# Reading a nanobody interface on PqqD, one side chain at a time

On a helix of Streptomyces coenzyme PQQ synthesis protein D (PqqD), a charged aspartate sits among hydrophobic neighbors. The starting nanobody drapes its CDR2 loop over this residue, offering it backbone hydrogen bonds and surrounding it with nonpolar side chains.

The PqqD target sequence: MAAPHPFGPEAVPRRSMSARMRKFRGKLIVANGPHAVELDEIGTFVFKRVDGQATVQGIAEQLAAEYDVSVQVAAEDIGELLADLAGSGVVEATAP

The starting nanobody, a VHH of 113 residues: EVQLVESGGGVVQPGGSLRLSCVASRIIDPFFTMAWYRQTPGNQRDWLATIFALGFTTYADSVKGRFTVSRDNAKNTVYLQMNSLRPEDTALYYCRDKKNGYWGQGTLVTVSS

Modelled complex:
């Protein structure tokens, strides 16, 4: 099975205090120290909604409506994206 | 069990291009998250790019604009198109099934004049 991560449907992601972002050639680049990640259109859509208030499920519902895709698949992908960004120190899950 | 086999590596001059392939031994659900990494001797594997089940992608800053990841689900294959290659891109390149944690064996890319 895939490694577990804290970004299930009920999780509320937030941006790390030390994360930085900027636009480059129309794409969003998010970074913490030496680790920078370029996000495409969908990744940018998701990251812009990471605000410490929206749940993964809520972001997934918006993504699914915008792009006409399964909410379940969107939630799984969002969770994986956020886990990767957390590994780079860019986002974190809100502790219970 | 899934086996991942990378191919397409070789020797190329600076400024050149290569396309790497990663073929899975079993049909992969088109929603699998797949990623590319590379490794130089004595160092950890560096993440390069990820393609998600919905098809969107993320890239490490070091390869942005030069590398493109894509997928052909009918062929159970993920590709890494590498353009504008530099000597510092010399490494062993791996694909990974991020969902299930499997790694390929690696394919060597050498960029040398």
């Amino acid at each position: 099975m895939a490694a577990p991560h804290p970004f299930g449907p009920e999780a509320v992601p937030r941006r790390s205090m030390s994360a930085r972002m900027r636009k480059f050639r129309g794409k969003l680049i998010v970074a913490n120290g030496p680790h920078a990640v370029e996000l495409d259109e969908i990744g940018t859509f998701v990251f812009k909604r990471v605000d410490g208030q929206a749940t993964v499920q809520g972001i997934a519902e918006q993504l699914a409506a915008e792009y006409d895709v399964s909410v379940q698949v969107a939630a799984e992908d969002i969770g994986e994206l956020l886990a990767d960004l957390a590994g780079s120190g860019v986002v974190e899950a809100t502790a219970p | 069990e899934v086996q991942l086999v990378e191919s397409g590596g070789g020797v190329v001059q600076p400024g050149g291009s290569l396309r790497l392939s990663c073929v899975a031994s079993r049909i992969i659900d088109p929603f699998f998250t797949m990623a590319w990494y590379r490794q130089t001797p004595g160092n950890q594997r560096d993440w390069l790019a990820t393609i998600f089940a919905l098809g969107f992608t993320t890239y490490a800053d070091s390869v942005k604009g030069r590398f493109t990841v894509s997928r052909d689900n009918a062929k159970n294959t993920v590709y890494l198109q590498m353009n504008s290659l530099r000597p510092e891109d010399t490494a062993l390149y791996y694909c990974r099934d991020k969902k299930n944690g499997y790694w390929g064996q690696g394919t060597l890319v050498t960029v040398s004049s």

Numbering runs sequentially along each chain and follows no antibody scheme. Nothing here is measured in a lab: every structure and every outcome is a computational prediction.

That aspartate is the target's Asp77, and acidic Glu76, Glu80 and Asp84 share its helix. Nearby, the binder pairs backbone to backbone with a target strand at Ala36 and Glu38. Each trial makes one or more replacements in the parent, the best design so far, and is compared with it.

## CDR2 around Asp77

Trial 1, F52Y+F56Y, is predicted to be severely damaging. In the parent, the binder's Phe52 rests against the target's Asp77, Glu80 and Leu81, while Phe56 lies among Ile42, Gly43, Asp77 and Leu81. With two tyrosines, no reliable pose emerges. The added hydroxyls may lack room or hydrogen-bond partners, though either replacement could be responsible.

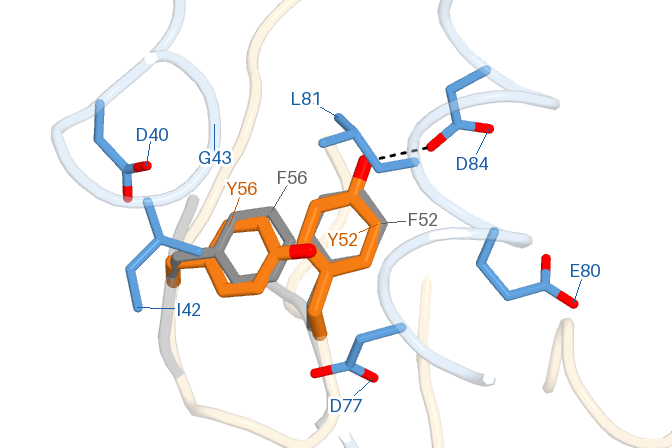
F52Y+F56Y near the target's Ile42, Asp77, Glu80 and Leu81, with old side chains in gray, new ones in orange and target residues in blue. These views use one predicted model apiece and draw its polar contacts as dashes; the discussion ignores those that don't recur across predictions.

With F56L alone, in trial 2, predicted affinity decreases sharply. Leucine is still hydrophobic, yet the complex cannot be placed with confidence. The likely lesson is that shape matters: a flat ring can lie close over the target's Gly43, which has no side chain, in a way a branched group cannot.

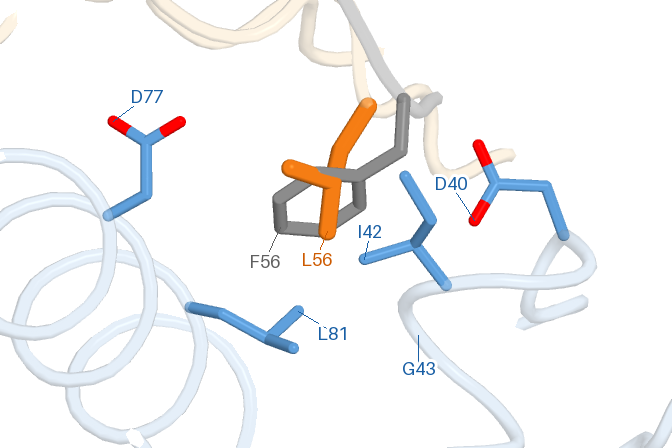
F56L beside the target's Ile42, Gly43, Asp77 and Leu81.

Trial 3 makes A53I, and the design ranks higher. The binder's Ala53 offers Asp77 a backbone hydrogen bond. Isoleucine keeps that bond and adds packing against the target's Val73, Glu76 and Asp77, apparently covering helix surface that a methyl group cannot reach. Although the binder's Lys99 loses its backbone bond to the target's Ala2, this design becomes the parent.

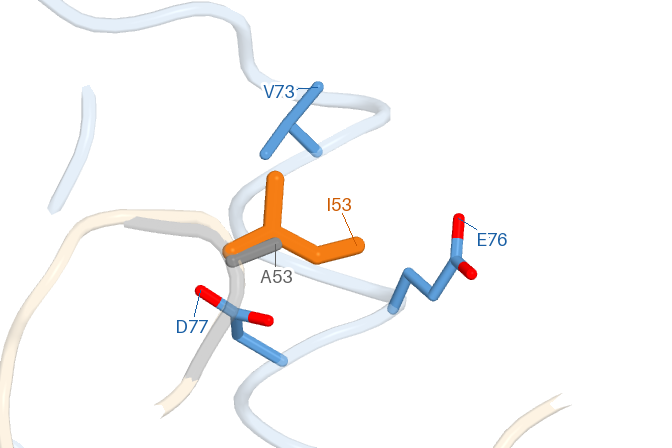
A53I with the target's Val73, Glu76 and Asp77.

Next door, L54V in trial 4 is predicted to be very harmful. The binder's Leu54 reaches the target's Val69, Val73 and Ala74 and makes another backbone bond to Asp77. The valine variant has no dependable pose. Being shorter and branched closer to the backbone, valine probably falls short of that hydrophobic patch.

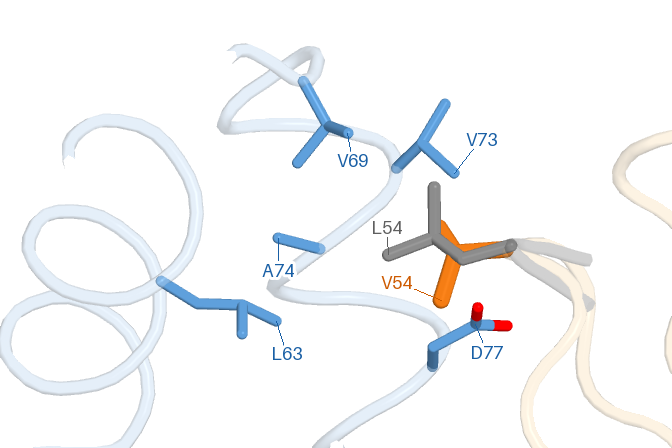
L54V, laid onto the parent's pose, near the target's Leu63, Val69, Val73, Ala74 and Asp77.

## The rim: CDR1, CDR3 and the strand

Trial 5, T33P+K98R+N100T, is predicted to be tolerated, with no real gain. The binder's Thr33 only grazes Asp77 and Glu80, whereas proline settles against Glu80. Arg98 keeps the salt bridges that lysine makes to Glu80 and Asp84, and position 100 trades a faint touch on the target's Ala2 for one on Met1. With the charge pairing preserved and little else added, the parent stays.

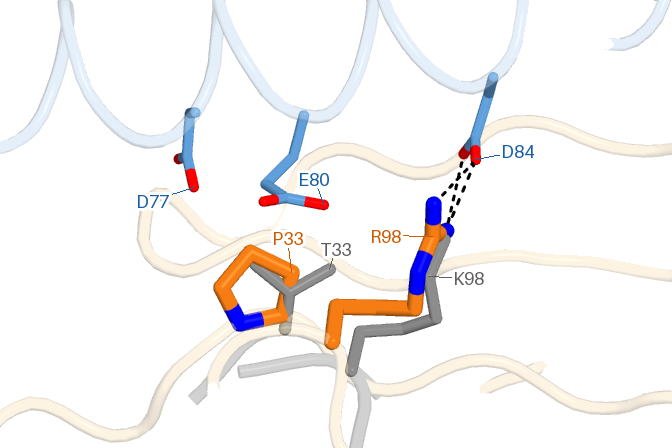
T33P and K98R by the target's Asp77, Glu80 and Asp84.

F31P+K98R, in trial 6, ranks about level with the parent. The binder's Phe31 touches Val73 in the starting design but has no lasting contact in this parent, and neither does proline. Arginine again pairs with Glu80 and Asp84, suggesting that either positive side chain can serve these carboxylates.

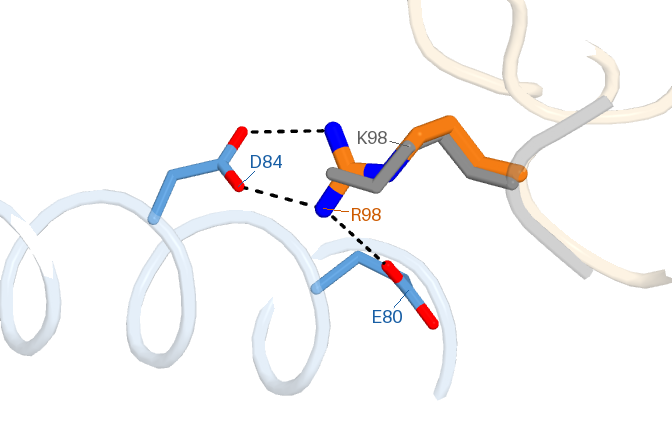
K98R facing the target's Glu80 and Asp84.

Predicted affinity holds steady in trial 7, P30E+T58A. Neither proline nor glutamate at binder position 30 keeps hold of the target. Thr58 leans on the strand's Val37, while the smaller alanine just brushes Val37, Glu38, Leu39 and Leu81. The threonine's packing seems dispensable.

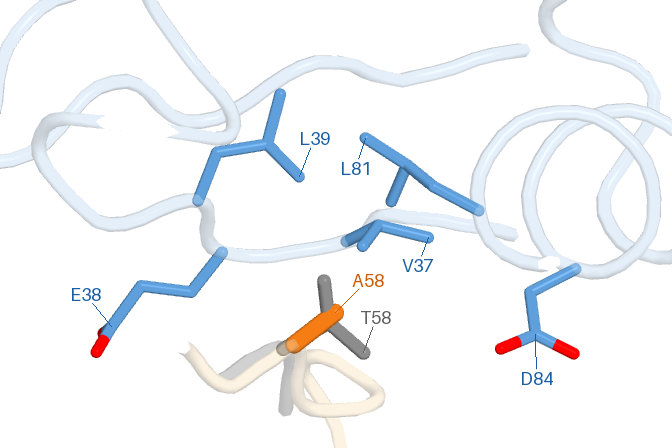
T58A near the target's Val37, Glu38, Leu39 and Leu81.

Trial 8 pairs T58A+N100T and is predicted to be harmless, though no better. Ala58 makes the same light contacts in place of threonine's packing, Thr100 skims the target's Met1 and Ala2, and the binder's Lys98 gains packing against Glu80. These small shifts leave the parent in place.

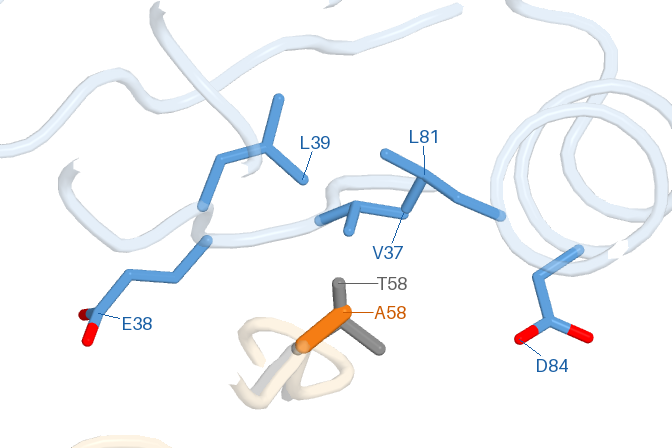
T58A alongside the target's strand residues Val37, Glu38 and Leu39.

F32H, in trial 9, leaves the ranking essentially unchanged. The binder's Phe32 has no stable contact, and histidine only flicks past the target's Glu76. A more polar ring suits an acidic neighborhood in principle, but this one appears too peripheral to count alone, and it is not kept.

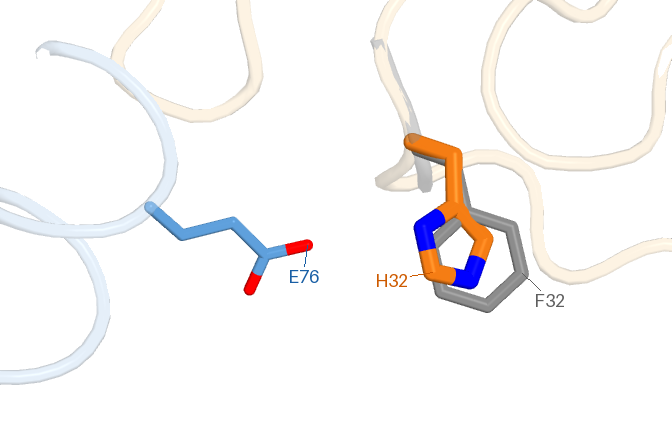
F32H and the target's Glu76.

## Position 52 against the helix

In trial 10, F52W ranks far lower. The parent's phenylalanine fits against Asp77, Glu80 and Leu81, but tryptophan yields no trustworthy pose. Its larger double ring may not fit between the loop and the helix.

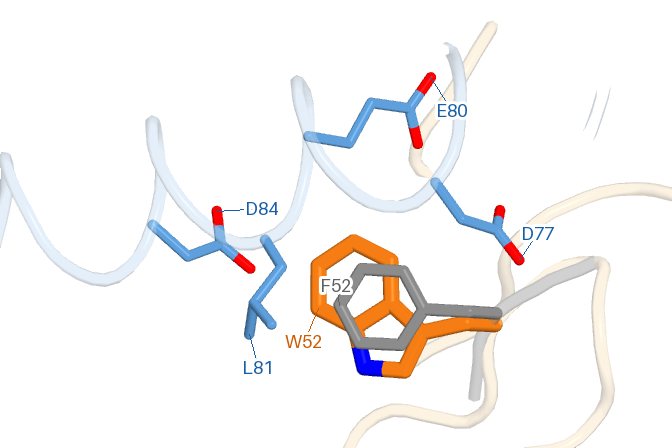
F52W among the target's Asp77, Glu80, Leu81 and Asp84.

Trial 11, F52R, is also predicted to be highly damaging. Arginine could in theory pair with Asp77 or Glu80, yet no convincing complex forms in the prediction. Together with tryptophan, it suggests that this spot needs a nonpolar ring of a particular size, able to cover Leu81, more than it needs an opposite charge.

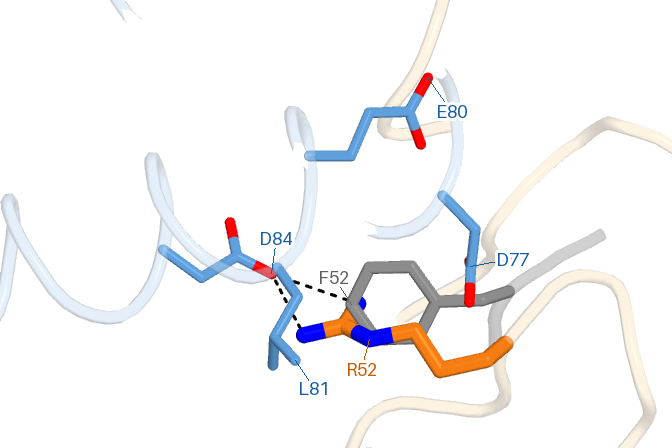
F52R with the target's Asp77, Glu80, Leu81 and Asp84.

## The strand edge and the acidic face

Predicted affinity increases in trial 12, T58A+K98R+N100T. As before, Ala58 loosens the contact with Val37, Arg98 bridges to Glu80 and Asp84, and Thr100 hovers by Met1 and Ala2. What is new is that the binder's framework Trp47 packs against Asp84, hinting at a slightly different seating.

Only K98R separates this design from trial 8, but the designs carrying it in trials 5 and 6 show no gain, so the benefit seems to depend on the combination. All three replacements enter the parent.

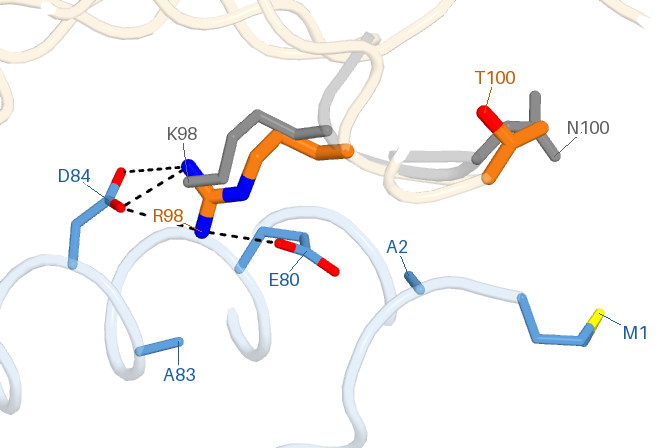
K98R and N100T with the target's Met1, Ala2, Glu80 and Asp84.

Y59F, in trial 13, is predicted to be tolerated without improving anything. The binder's residue 59 holds the target's Glu38 through a backbone-to-backbone hydrogen bond, which survives the loss of the hydroxyl. The parent keeps its tyrosine.

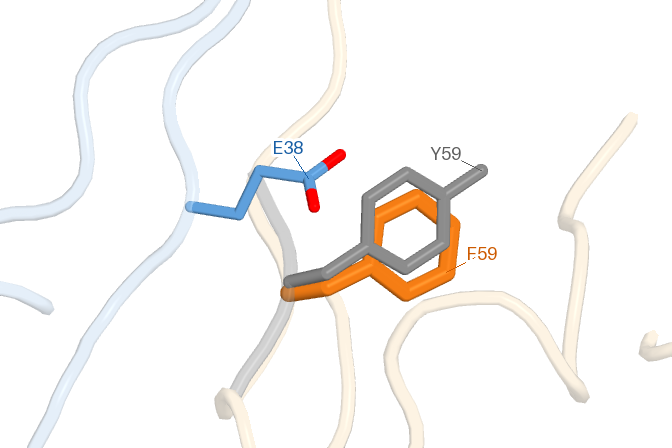
Y59F next to the target's Glu38.

Trial 14 combines F52V+F56L+Y59R, and predicted affinity decreases steeply. In the parent, the two binder rings together cover Asp40, Ile42, Gly43, Asp77, Glu80 and Leu81, and Tyr59 pairs with Glu38. The variant has no credible pose. F56L is already very damaging alone, so little can be concluded about valine at 52 or arginine at 59.

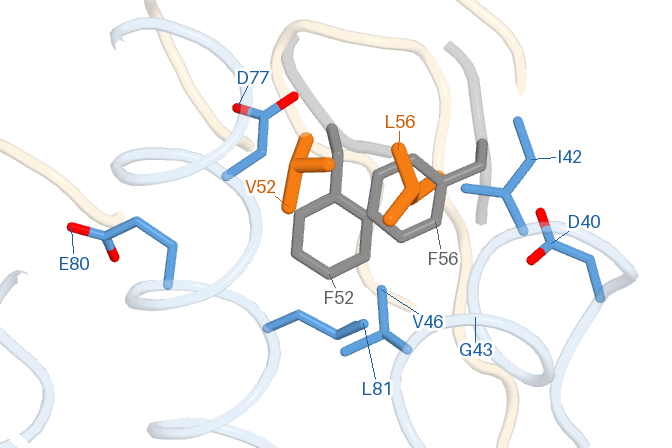
F52V and F56L near the target's Ile42, Gly43, Asp77, Glu80 and Leu81.

## Along CDR1

F32H+T33P, in trial 15, is predicted to be advantageous. Binder position 32 has no persistent contact before or after, while position 33 goes from grazing Asp77 to packing against Glu80. Proline may also stiffen the loop. Both replacements appear earlier in neutral trials on a different parent, so neither can take sole credit. The pair is carried forward.

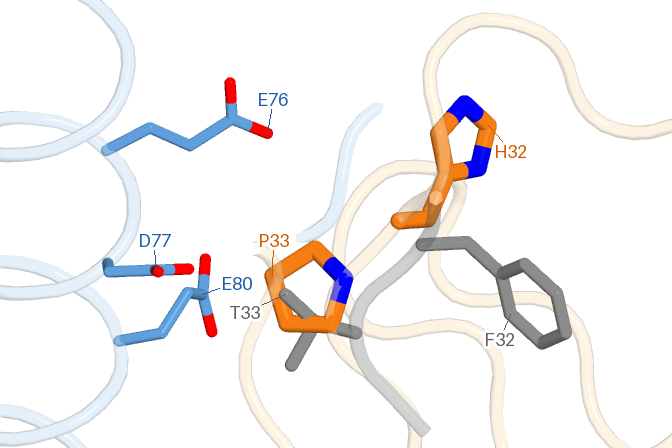
F32H+T33P by the target's Glu76, Asp77 and Glu80.

Trial 16, P30E+F31P, is predicted to be helpful and gives a new parent. Neither binder position holds a steady contact with the target, before or after, so contacts do not explain the gain. Moving the proline one step along may alter the loop's preferred shape, but that is conjecture.

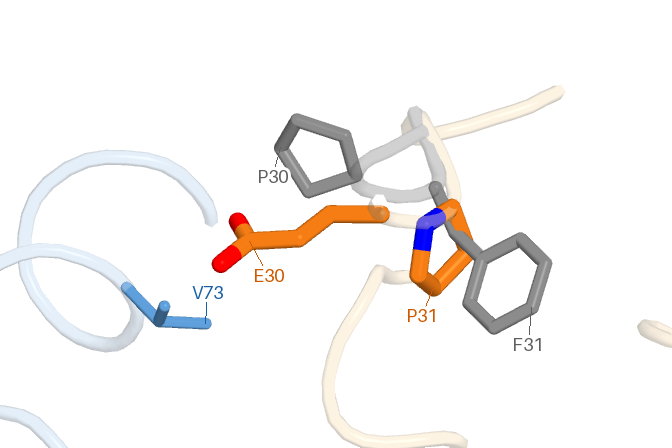
P30E+F31P with the target's Val73.

## The whole interface

The best design overall is the one from trial 16, carrying P30E+F31P+F32H+T33P+A53I+T58A+K98R+N100T. It ranks far higher than the start, and its interface is predicted with confidence. In this complex, the binder's Thr50 also hydrogen-bonds to Asp84, and Thr100 pairs through its backbone with the target's Met1 and Ala2.

Its sequence: EVQLVESGGGVVQPGGSLRLSCVASRIIDEPHPMAWYRQTPGNQRDWLATIFILGFTAYADSVKGRFTVSRDNAKNTVYLQMNSLRPEDTALYYCRDRKTGYWGQGTLVTVSS

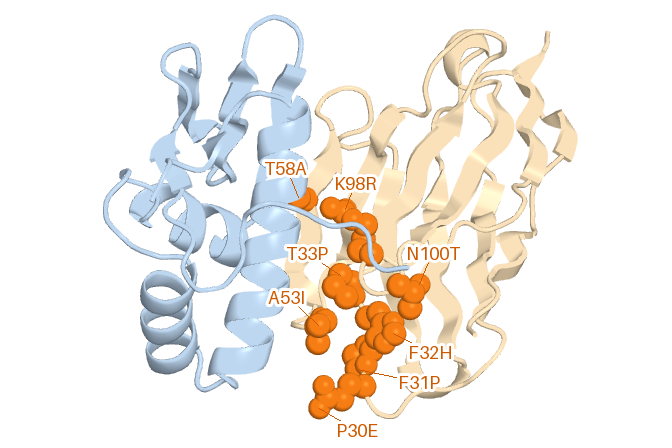
The whole final complex, with the target in pale blue, the binder in pale orange and side chains that differ from the start as orange spheres.

## What PqqD asks of a binder

The predictions favor a closely fitted hydrophobic CDR2 around the target's Asp77. That means phenylalanine at binder position 52 against Glu80 and Leu81, phenylalanine at 56 over Ile42 and Gly43, and leucine at 54 reaching Val69, Val73 and Ala74. At 53, isoleucine is preferred to alanine, and the backbones of both 53 and 54 bond to Asp77.

Around this core, the favored design puts positive side chains at 98 and 99, facing the target's Glu80 and Asp84, and Glu76, respectively. The backbones of binder residues 57, 59 and 61 hold Asp40, Glu38 and Ala36. Positions 30 to 33, 58 and 100 accept change, with gains appearing only in combinations.

The predictions argue against a bulkier or charged residue at 52, leucine in place of the ring at 56, hydroxyls on both rings together, and shortening 54 to valine. They favor leaving those three side chains intact and exploring the surface beside them.